# Design review: an antibody Fv against a DUF2188 protein

A tryptophan set among the strands was the landmark of this site on a DUF2188 domain-containing protein from Alphaproteobacteria. None of the antibodies described here was made or assayed, so structures and outcomes alike are computed.

Target sequence: MTTAIFIVIFARKKWWIDLNGKTKGPFVTMDGAQQEAVALASGFAKDGRRAEVQVAEPGEKRRIVYQSSDIGMLGRAAALTNH

Starting design: VH: QVQLQQSGPRLVRPSQTLSLTCAISGDSITNIKDGWNWIRQSPSRGLEWLGYTYYDDKWNNDYAVSVKSRITVNPDTSRNQFTLQLNSVTPEDTALYYCARGGVSNSFDYWGQGTLVTVSS VL: QSALTQPASVSGSPGQSITISCTGTSSAVGYYNSVSWYQQHPDKAPKVLLYYVDFRPSGVSSRFSGSKSGNTASLTISGLQAEDQADYHCSSLLTGSIRVFGGGTKLTVL

Folding the sequences together gives this model.
């Protein structure tokens, strides 16, 4: 199973979330797009899929801001102990 | 499945208007995430993006500087197609013309079959 | 409109790795993360291989990878195969808005 990679991008003066060619947006701010992308990726993690969020900010190195593999393991443990 | 089908004449005389049509199936031209592009290819210039149309609150266009004074890209929502008009053509406009889908991402994921247009007297 | 520079040709043998460069300005390559790569076989339309510098769409082989350093983006093809013989084009957004293509690179597999 491949990891679902959400990419937060800037285009046409607004922010967007891309997953494998399917886009969601527009968002006025980078933080707004990033928060939504993390929420989407967290939903994948709860369904047992690997997910990741990257941010491609102009003028900055592309960066990973969320990865589900460690969070998914912790989330399952937390669910078993009383969430 | 998305398909782009091109049509239009293959021979155009200098000073006339080159007109090509791209019909879309498997997607709607009004999809806000998409952009509808014209790209041409010649041995001397390689691939050259000409411009596109996209819907964001209204129909918008962006055009390459090199052709901006001569180009129009128009949507036709009733036929789910879009057109290229390039005015005042010269032999330098001889090329293989493609339509392509490419929205907010800088990726052209579906291309038409190509139309070789020759501009000569 | 050669805002992006590619080598005219590269060659390699089956099983090798090769790299194709795409060099532009800060506004074309260095500052933005908008570089995409296309494979074009003879008499066919280009096919997207990578976008956002290094993101591979579904259905594209993991042998294709991308990177960027300074104002140069790179396409690397590992485990070279005969069917990789094609033209390769880079594309980007100038200043975040105008789309441009590189001149193209002919890959020969020997």
């Amino acid at each position: 199973m491949t990891t679902a990679i959400f990419i937060v991008i800037f285009a046409r003066k607004k922010w967007w979330i891309d997953l494998n060619g399917k886009t969601k947006g527009p968002f006025v701010t980078m933080d707004g797009a990033q928060q939504e992308a993390v929420a989407l990726a967290s939903g994948f993690a709860k369904d047992g899929r690997r997910a990741e969020v990257q941010v491609a900010e102009p003028g900055e190195k592309r960066r990973i801001v969320y990865q589900s593999s460690d969070i998914g393991m912790l989330g399952r443990a937390a669910a078993l102990t009383n969430h | 499945q998305v398909q782009l089908q091109q049509s239009g004449p293959r021979l155009v005389r200098p000073s006339q208007t080159l007109s090509l049509t791209c019909a879309i199936s498997g997607d709607s031209i009004t999809n806000i995430k998409d952009g509808w592009n014209w790209i041409r290819q010649s041995p001397s210039r390689g691939l050259e993006w000409l411009g596109y149309t996209y819907y964001d609150d209204k129909w918008n266009n962006d055009y390459a500087v090199s052709v901006k004074s001569r180009i129009t890209v128009n949507p036709d929502t009733s036929r789910n197609q879009f057109t290229l008009q390039l005015n005042s053509v010269t032999p330098e406009d001889t090329a293989l013309y493609y339509c392509a889908r490419g929205g907010v991402s800088n990726s052209f994921d579906y291309w038409g079959q190509g139309t070789l247009v020759t501009v000569s007297s | 409109q050669s805002a992006l520079t590619q080598p005219a040709s590269v060659s390699g043998s089956p099983g090798q790795s090769i790299t194709i460069s795409c060099t532009g300005t800060s506004s074309a390559v260095g500052y933005y993360n908008s570089v995409s790569w296309y494979q074009q076989h003879p008499d066919k339309a280009p096919k997207v291989l990578l976008y956002y510098v290094d993101f591979r769409p579904s259905g594209v082989s993991s042998r294709f990878s991308g990177s960027k350093s300074g104002n140069t983006a790179s396409l690397t093809i590992s485990g070279l195969q005969a069917e990789d013989q094609a033209d390769y084009h880079c594309s980007s957004l100038l200043t975040g808005s105008i789309r441009v293509f590189g001149g193209g690179t002919k890959l020969t597999v020997l």

Numbering runs sequentially along each chain. Antibody residues are marked heavy or light, and all others belong to the target.

In the starting model, heavy Val104 rested on that tryptophan, Trp16, while heavy Ile32 and heavy Tyr54 met Arg12. Light-chain aromatics covered Ile5, Ile7, Ile9 and Pro58, and light Asp54 paired with Arg62. Each variant was built on the current lead, the best design so far, which was initially the starting design.

## 1. Heavy Val104 to Ile

With heavy Val104 to Ile, predicted affinity stayed about where it was. The CDR-H3 valine lay against Trp16 and Thr23, and isoleucine kept both while reaching Ile9, Ala11 and Arg12. The extra methylene apparently fitted but brought no clear benefit, so valine stayed.

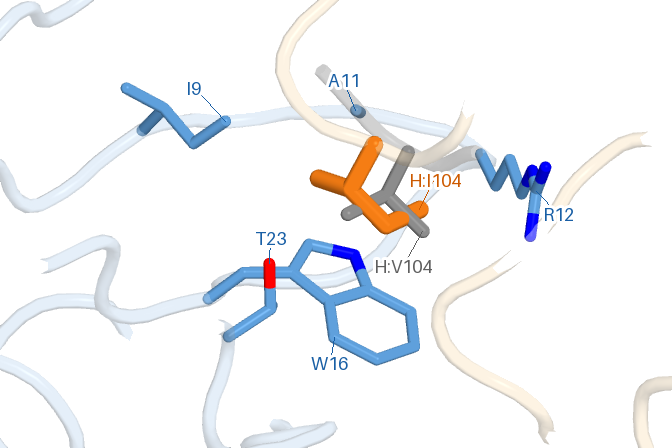
Heavy Val104 to Ile, with the old side chain gray, the new one orange, and target Ile9, Ala11, Arg12, Trp16 and Thr23 blue. Here and below, any dashes link polar atoms that lie close in one sampled model; the description keeps to bonds found in a majority of the models.

## 2. Light Tyr31 to Leu

Swapped into the current lead, light Tyr31 to Leu left modelled binding essentially unaltered. The CDR-L1 tyrosine covered Pro58 and Gly59 and shared a backbone hydrogen bond with Gly59. Leucine retained only the packing against Gly59, suggesting that the other contacts contributed little. The edit was not kept.

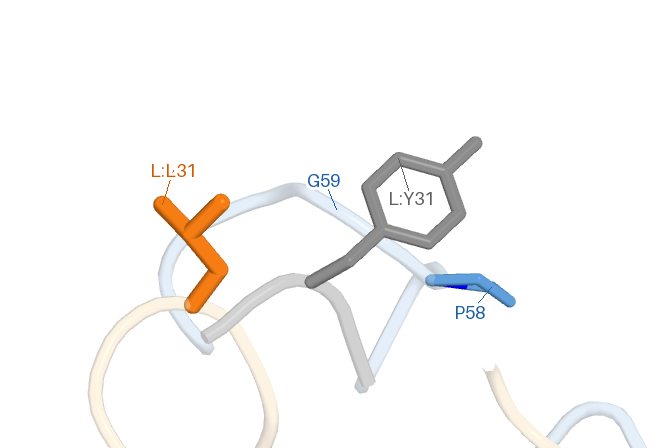
Light Tyr31 to Leu, beside target Pro58 and Gly59.

## 3. Light Tyr52 to Arg

Benchmarked against the current lead, light Tyr52 to Arg ranked lower for predicted binding and was dropped. The CDR-L2 tyrosine sat on Ile7 and Ile9, with its backbone hydrogen-bonded to Arg62. Arginine only grazed Ile7, Ile9 and Ala56, and light Tyr31 lost contacts too. A flexible, charged side chain was probably a poor cover for this hydrophobic patch.

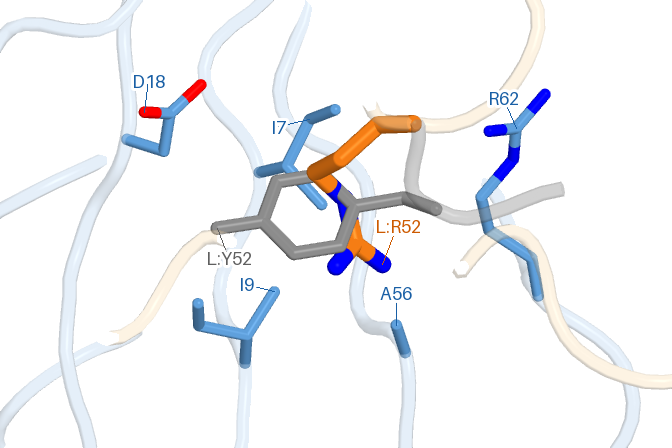
Light Tyr52 to Arg, with target Ile7, Ile9, Asp18, Ala56 and Arg62.

## 4. Heavy Tyr54 to Leu and light Tyr51 to Gln

The variant combining heavy Tyr54 to Leu and light Tyr51 to Gln was predicted to be a far weaker binder than the current lead, and was dropped. Heavy Tyr54 in CDR-H2 had leaned on Arg12, while light Tyr51 in the framework had hydrogen-bonded to Asp18 and the Gly21 backbone. The variant could not be placed reliably on the target, so its contacts were unknown, and neither edit could be blamed alone.

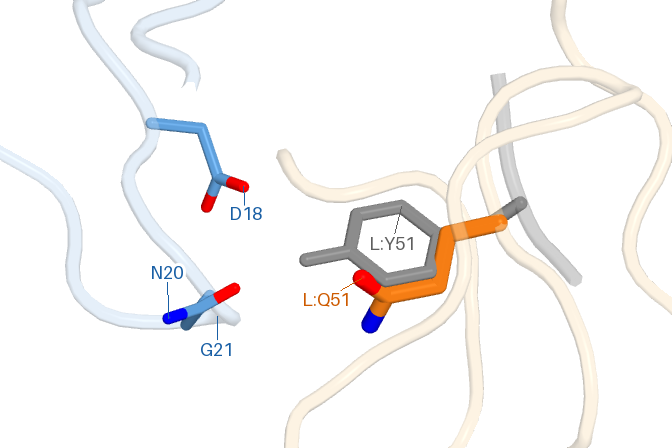
Light Tyr51 to Gln, with target Asp18, Asn20 and Gly21.

## 5. Light Tyr31 to Phe

Judged against the current lead, light Tyr31 to Phe conferred no real change in computed binding. Phenylalanine reproduced the packing on Pro58 and Gly59 and the backbone hydrogen bond, so the hydroxyl appeared dispensable. The lead kept its tyrosine.

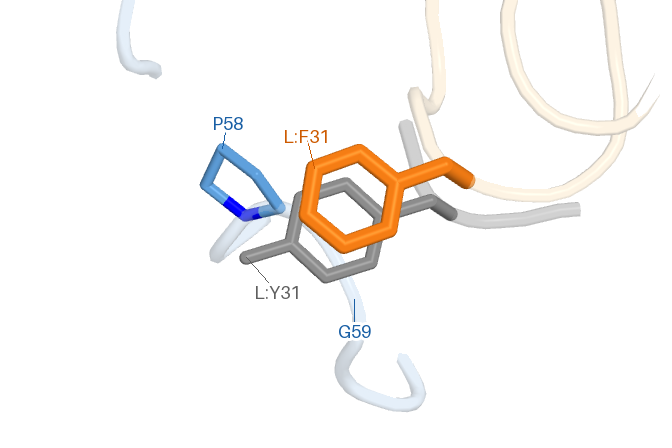
Light Tyr31 to Phe, beside target Pro58 and Gly59.

## 6. Light Tyr31 to Thr

With light Tyr31 to Thr, expected affinity held roughly level. Threonine gave up the packing and the backbone bond and merely brushed Gly59. That even a small polar residue served suggested that this position carried little of the interface. The lead was unchanged.

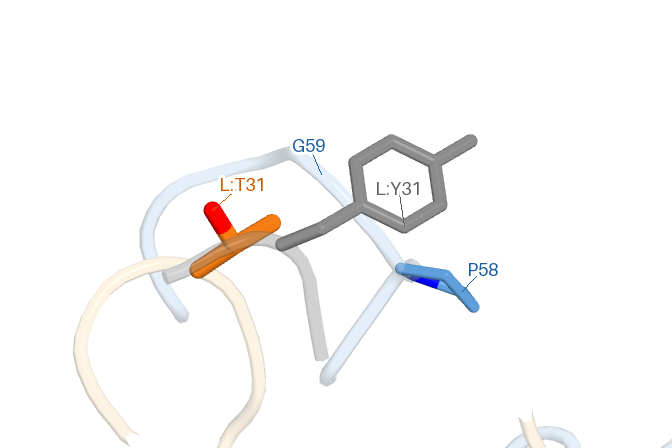
Light Tyr31 to Thr, beside target Pro58 and Gly59.

## 7. Heavy Asp56 to Thr

Introduced into the current lead, heavy Asp56 to Thr did not appreciably alter predicted binding. The CDR-H2 aspartate had only glancing contact with Lys14, and threonine made no lasting contact. There was probably little to lose in this background, and aspartate stayed.

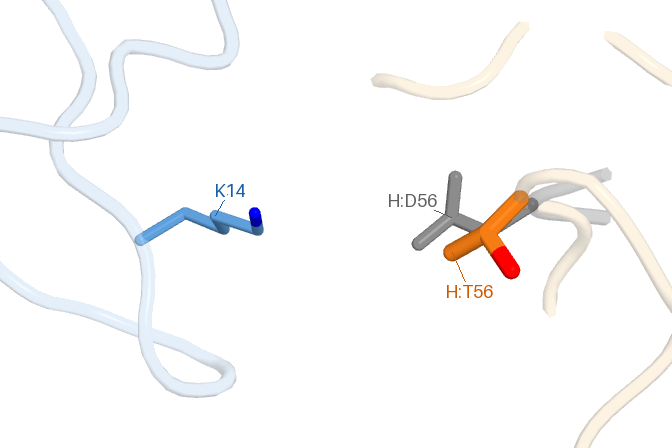
Heavy Asp56 to Thr, near target Lys14.

## 8. Heavy Val104 to Ser

Compared with the current lead, heavy Val104 to Ser ranked lower for modelled binding and was dropped. Serine still touched Trp16 and exchanged packing on Thr23 for a hydrogen bond. Since isoleucine had matched valine, the likely requirement was nonpolar bulk, which the new bond did not replace.

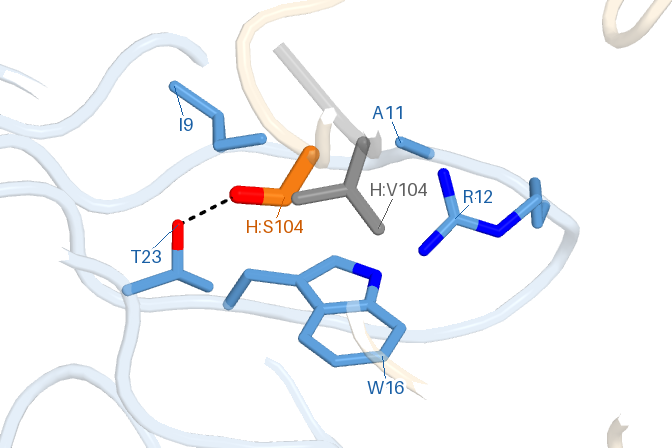
Heavy Val104 to Ser, with target Ile9, Ala11, Arg12, Trp16 and Thr23.

## 9. Light Tyr51 to Pro

The light Tyr51 to Pro variant, set against the current lead, was a weaker predicted binder and was dropped. Proline lost the tyrosine's hydrogen bonds to Asp18 and Gly21 and found no steady partner. The backbone bonds from light Tyr52 to Arg62 and light Tyr31 to Gly59 also vanished, so proline may have unsettled its surroundings as well.

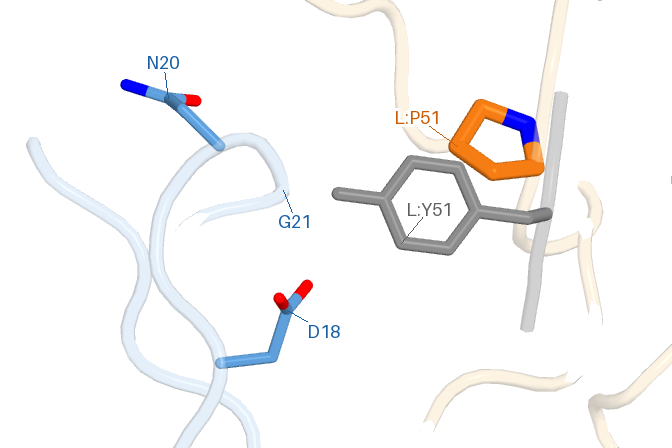
Light Tyr51 to Pro, with target Asp18, Asn20 and Gly21.

## 10. Heavy Ser105 to Tyr

Judged against the current lead, heavy Ser105 to Tyr brought no clear change in predicted binding. The CDR-H3 serine had skimmed Ile9, whereas tyrosine pressed against Ile9 and Asp18 and hydrogen-bonded to Asp18 and the Gly21 backbone. The contacts did not explain why this yielded no gain. Serine stayed.

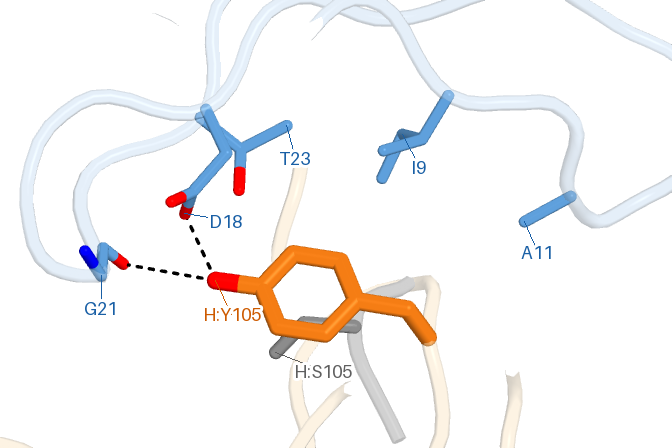
Heavy Ser105 to Tyr, with target Ile9, Ala11, Asp18, Gly21 and Thr23.

## 11. Light Asn33 to Asp

With light Asn33 to Asp, predicted affinity rose. The CDR-L1 asparagine had sat loosely near Ala56, Glu57, Glu60 and Arg62. Aspartate, similar in shape but negatively charged, joined light Asp54 in forming a salt bridge with Arg62, which probably accounted for the gain. This variant became the current lead.

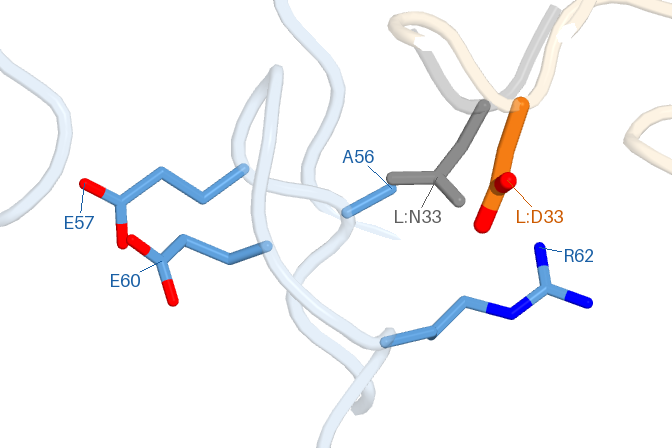
Light Asn33 to Asp, with target Ala56, Glu57, Glu60 and Arg62.

## 12. Heavy Asp56 to Tyr and light Asp33 to Glu

Swapped into the current lead together, heavy Asp56 to Tyr and light Asp33 to Glu impaired modelled binding and were dropped. In this lead, heavy Asp56 formed a salt bridge with Lys14; tyrosine instead lay against Lys14 and Pro26. Light Glu33 touched Ala56 and Arg62 but lost the salt bridge, perhaps because its longer side chain misplaced the charge. Either lost pairing could have mattered.

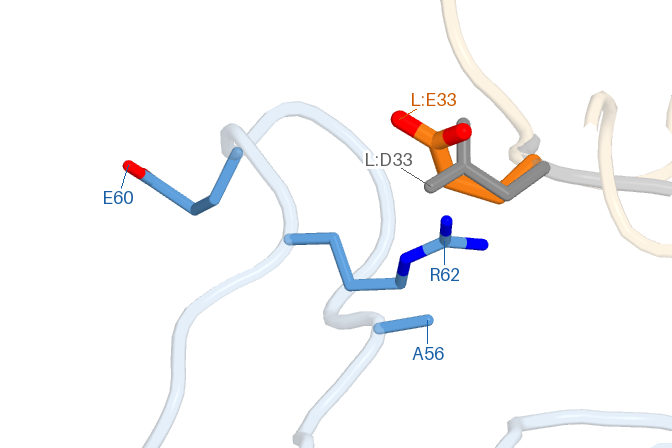
Light Asp33 to Glu, with target Ala56, Glu60 and Arg62.

## 13. Heavy Lys33 to Ala and heavy Ser105 to Thr

Benchmarked against the current lead, the variant with heavy Lys33 to Ala and heavy Ser105 to Thr ranked higher for predicted binding. In CDR-H1, lysine had rested on Thr23, while alanine met both Thr23 and Trp16. Threonine, like serine, only grazed Ile9 and Asp18, and it also brushed Thr23. Removing a long, charged side chain may have let CDR-H1 settle against the tryptophan, but neither edit was tried alone. Both were carried forward.

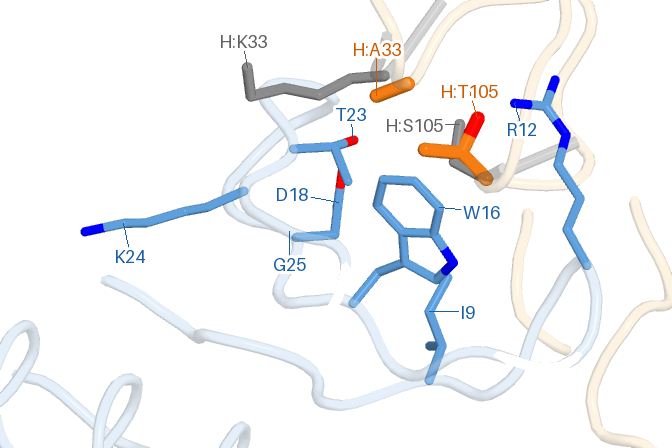
Heavy Lys33 to Ala and heavy Ser105 to Thr, with target residues including Ile9, Trp16, Asp18 and Thr23.

## 14. Heavy Gly103 to Ser and light Asp54 to Leu

The variant with heavy Gly103 to Ser and light Asp54 to Leu, set against the current lead, was a much weaker binder in the model and was dropped. In CDR-H3, glycine and serine alike scarcely reached Arg12, though other heavy-chain contacts shifted. In CDR-L2, leucine could not keep the salt bridge with Arg62. That loss was a plausible cause, but replacing a flexible glycine may also have contributed.

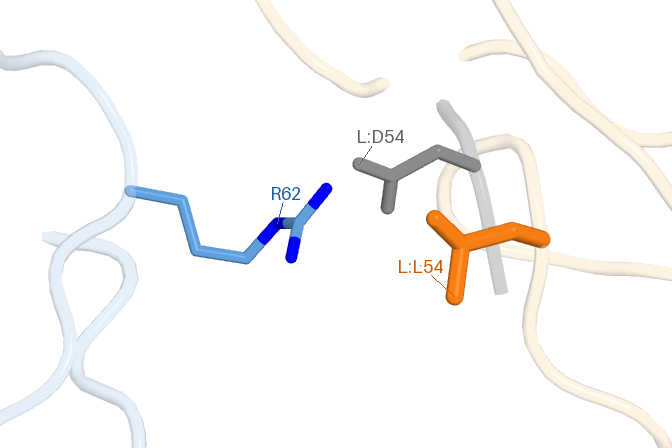
Light Asp54 to Leu, beside target Arg62.

## 15. Light Val29 to Leu

Judged against the current lead, light Val29 to Leu conferred improved predicted binding and was carried forward. Neither side chain at this CDR-L1 position held a contact with the target. Elsewhere, heavy Val104 gained packing against Ile9, as did heavy Thr105 and light Tyr51 against Asp18. The effect was presumably indirect, by a route the contacts did not reveal.

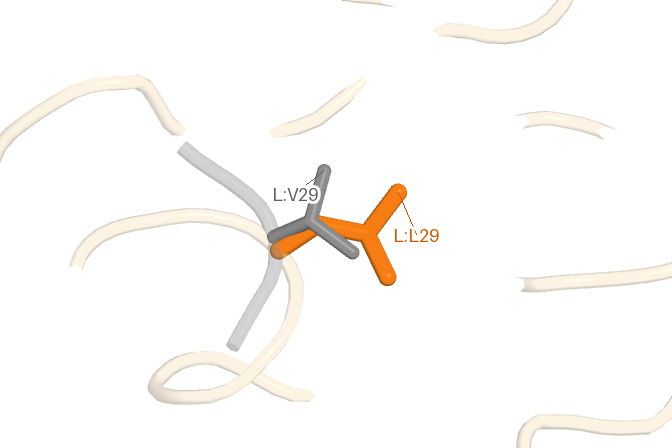
Light Val29 to Leu, with no target residue near enough to be drawn.

## 16. Heavy Tyr52 to Asn and light Tyr31 to Ala

With heavy Tyr52 to Asn and light Tyr31 to Ala, predicted affinity fell sharply, and both edits were dropped. Heavy Tyr52 in CDR-H2 had hydrogen-bonded to Arg12, whereas asparagine made no stable contact. Light Ala31 kept the backbone bond to Gly59 but lost the packing on Pro58 and Gly59. Earlier tolerance at light position 31 cast suspicion on the heavy-chain edit, although alanine was never tried there alone.

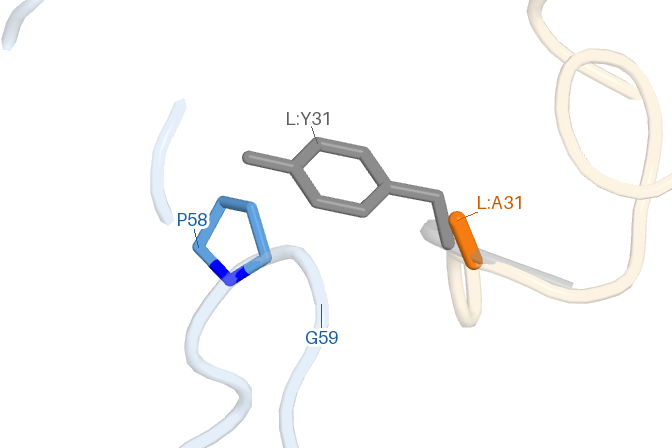
Light Tyr31 to Ala, beside target Pro58 and Gly59.

## The final design and what the target favors

The best design carried light Val29 to Leu, light Asn33 to Asp, heavy Lys33 to Ala and heavy Ser105 to Thr. It ranked far above the start for predicted binding, with a confidently modelled interface.

Final design: VH: QVQLQQSGPRLVRPSQTLSLTCAISGDSITNIADGWNWIRQSPSRGLEWLGYTYYDDKWNNDYAVSVKSRITVNPDTSRNQFTLQLNSVTPEDTALYYCARGGVTNSFDYWGQGTLVTVSS VL: QSALTQPASVSGSPGQSITISCTGTSSALGYYDSVSWYQQHPDKAPKVLLYYVDFRPSGVSSRFSGSKSGNTASLTISGLQAEDQADYHCSSLLTGSIRVFGGGTKLTVL

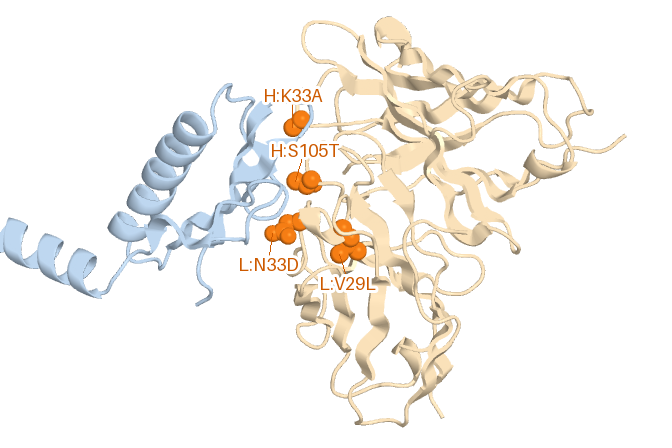
The final complex, with the target pale blue, the antibody pale orange and side chains that differ from the start as orange spheres.

The predictions favored nonpolar cover over the target's strands: valine or isoleucine at heavy 104 against Trp16 and Thr23, and tyrosine at light 52 over Ile7 and Ile9. Charged target residues did best with well-placed partners. Arg62 was served by aspartate at light 33 and probably light 54, Asp18 by tyrosine at light 51, and Arg12 probably by tyrosines at heavy 52 and 54. Alanine at heavy 33 and threonine at heavy 105 were favored as a pair, as was leucine at light 29, away from direct contact.

The predictions argued against serine at heavy 104, arginine at light 52 and proline at light 51. On the weaker evidence of paired edits, they also discouraged lengthening light Asp33, removing the charge of light Asp54 or replacing the tyrosines beside Arg12. Light 31 had the most latitude, accepting leucine, phenylalanine or threonine, while the added contacts of heavy Ile104 and heavy Tyr105 were not enough to improve predicted binding.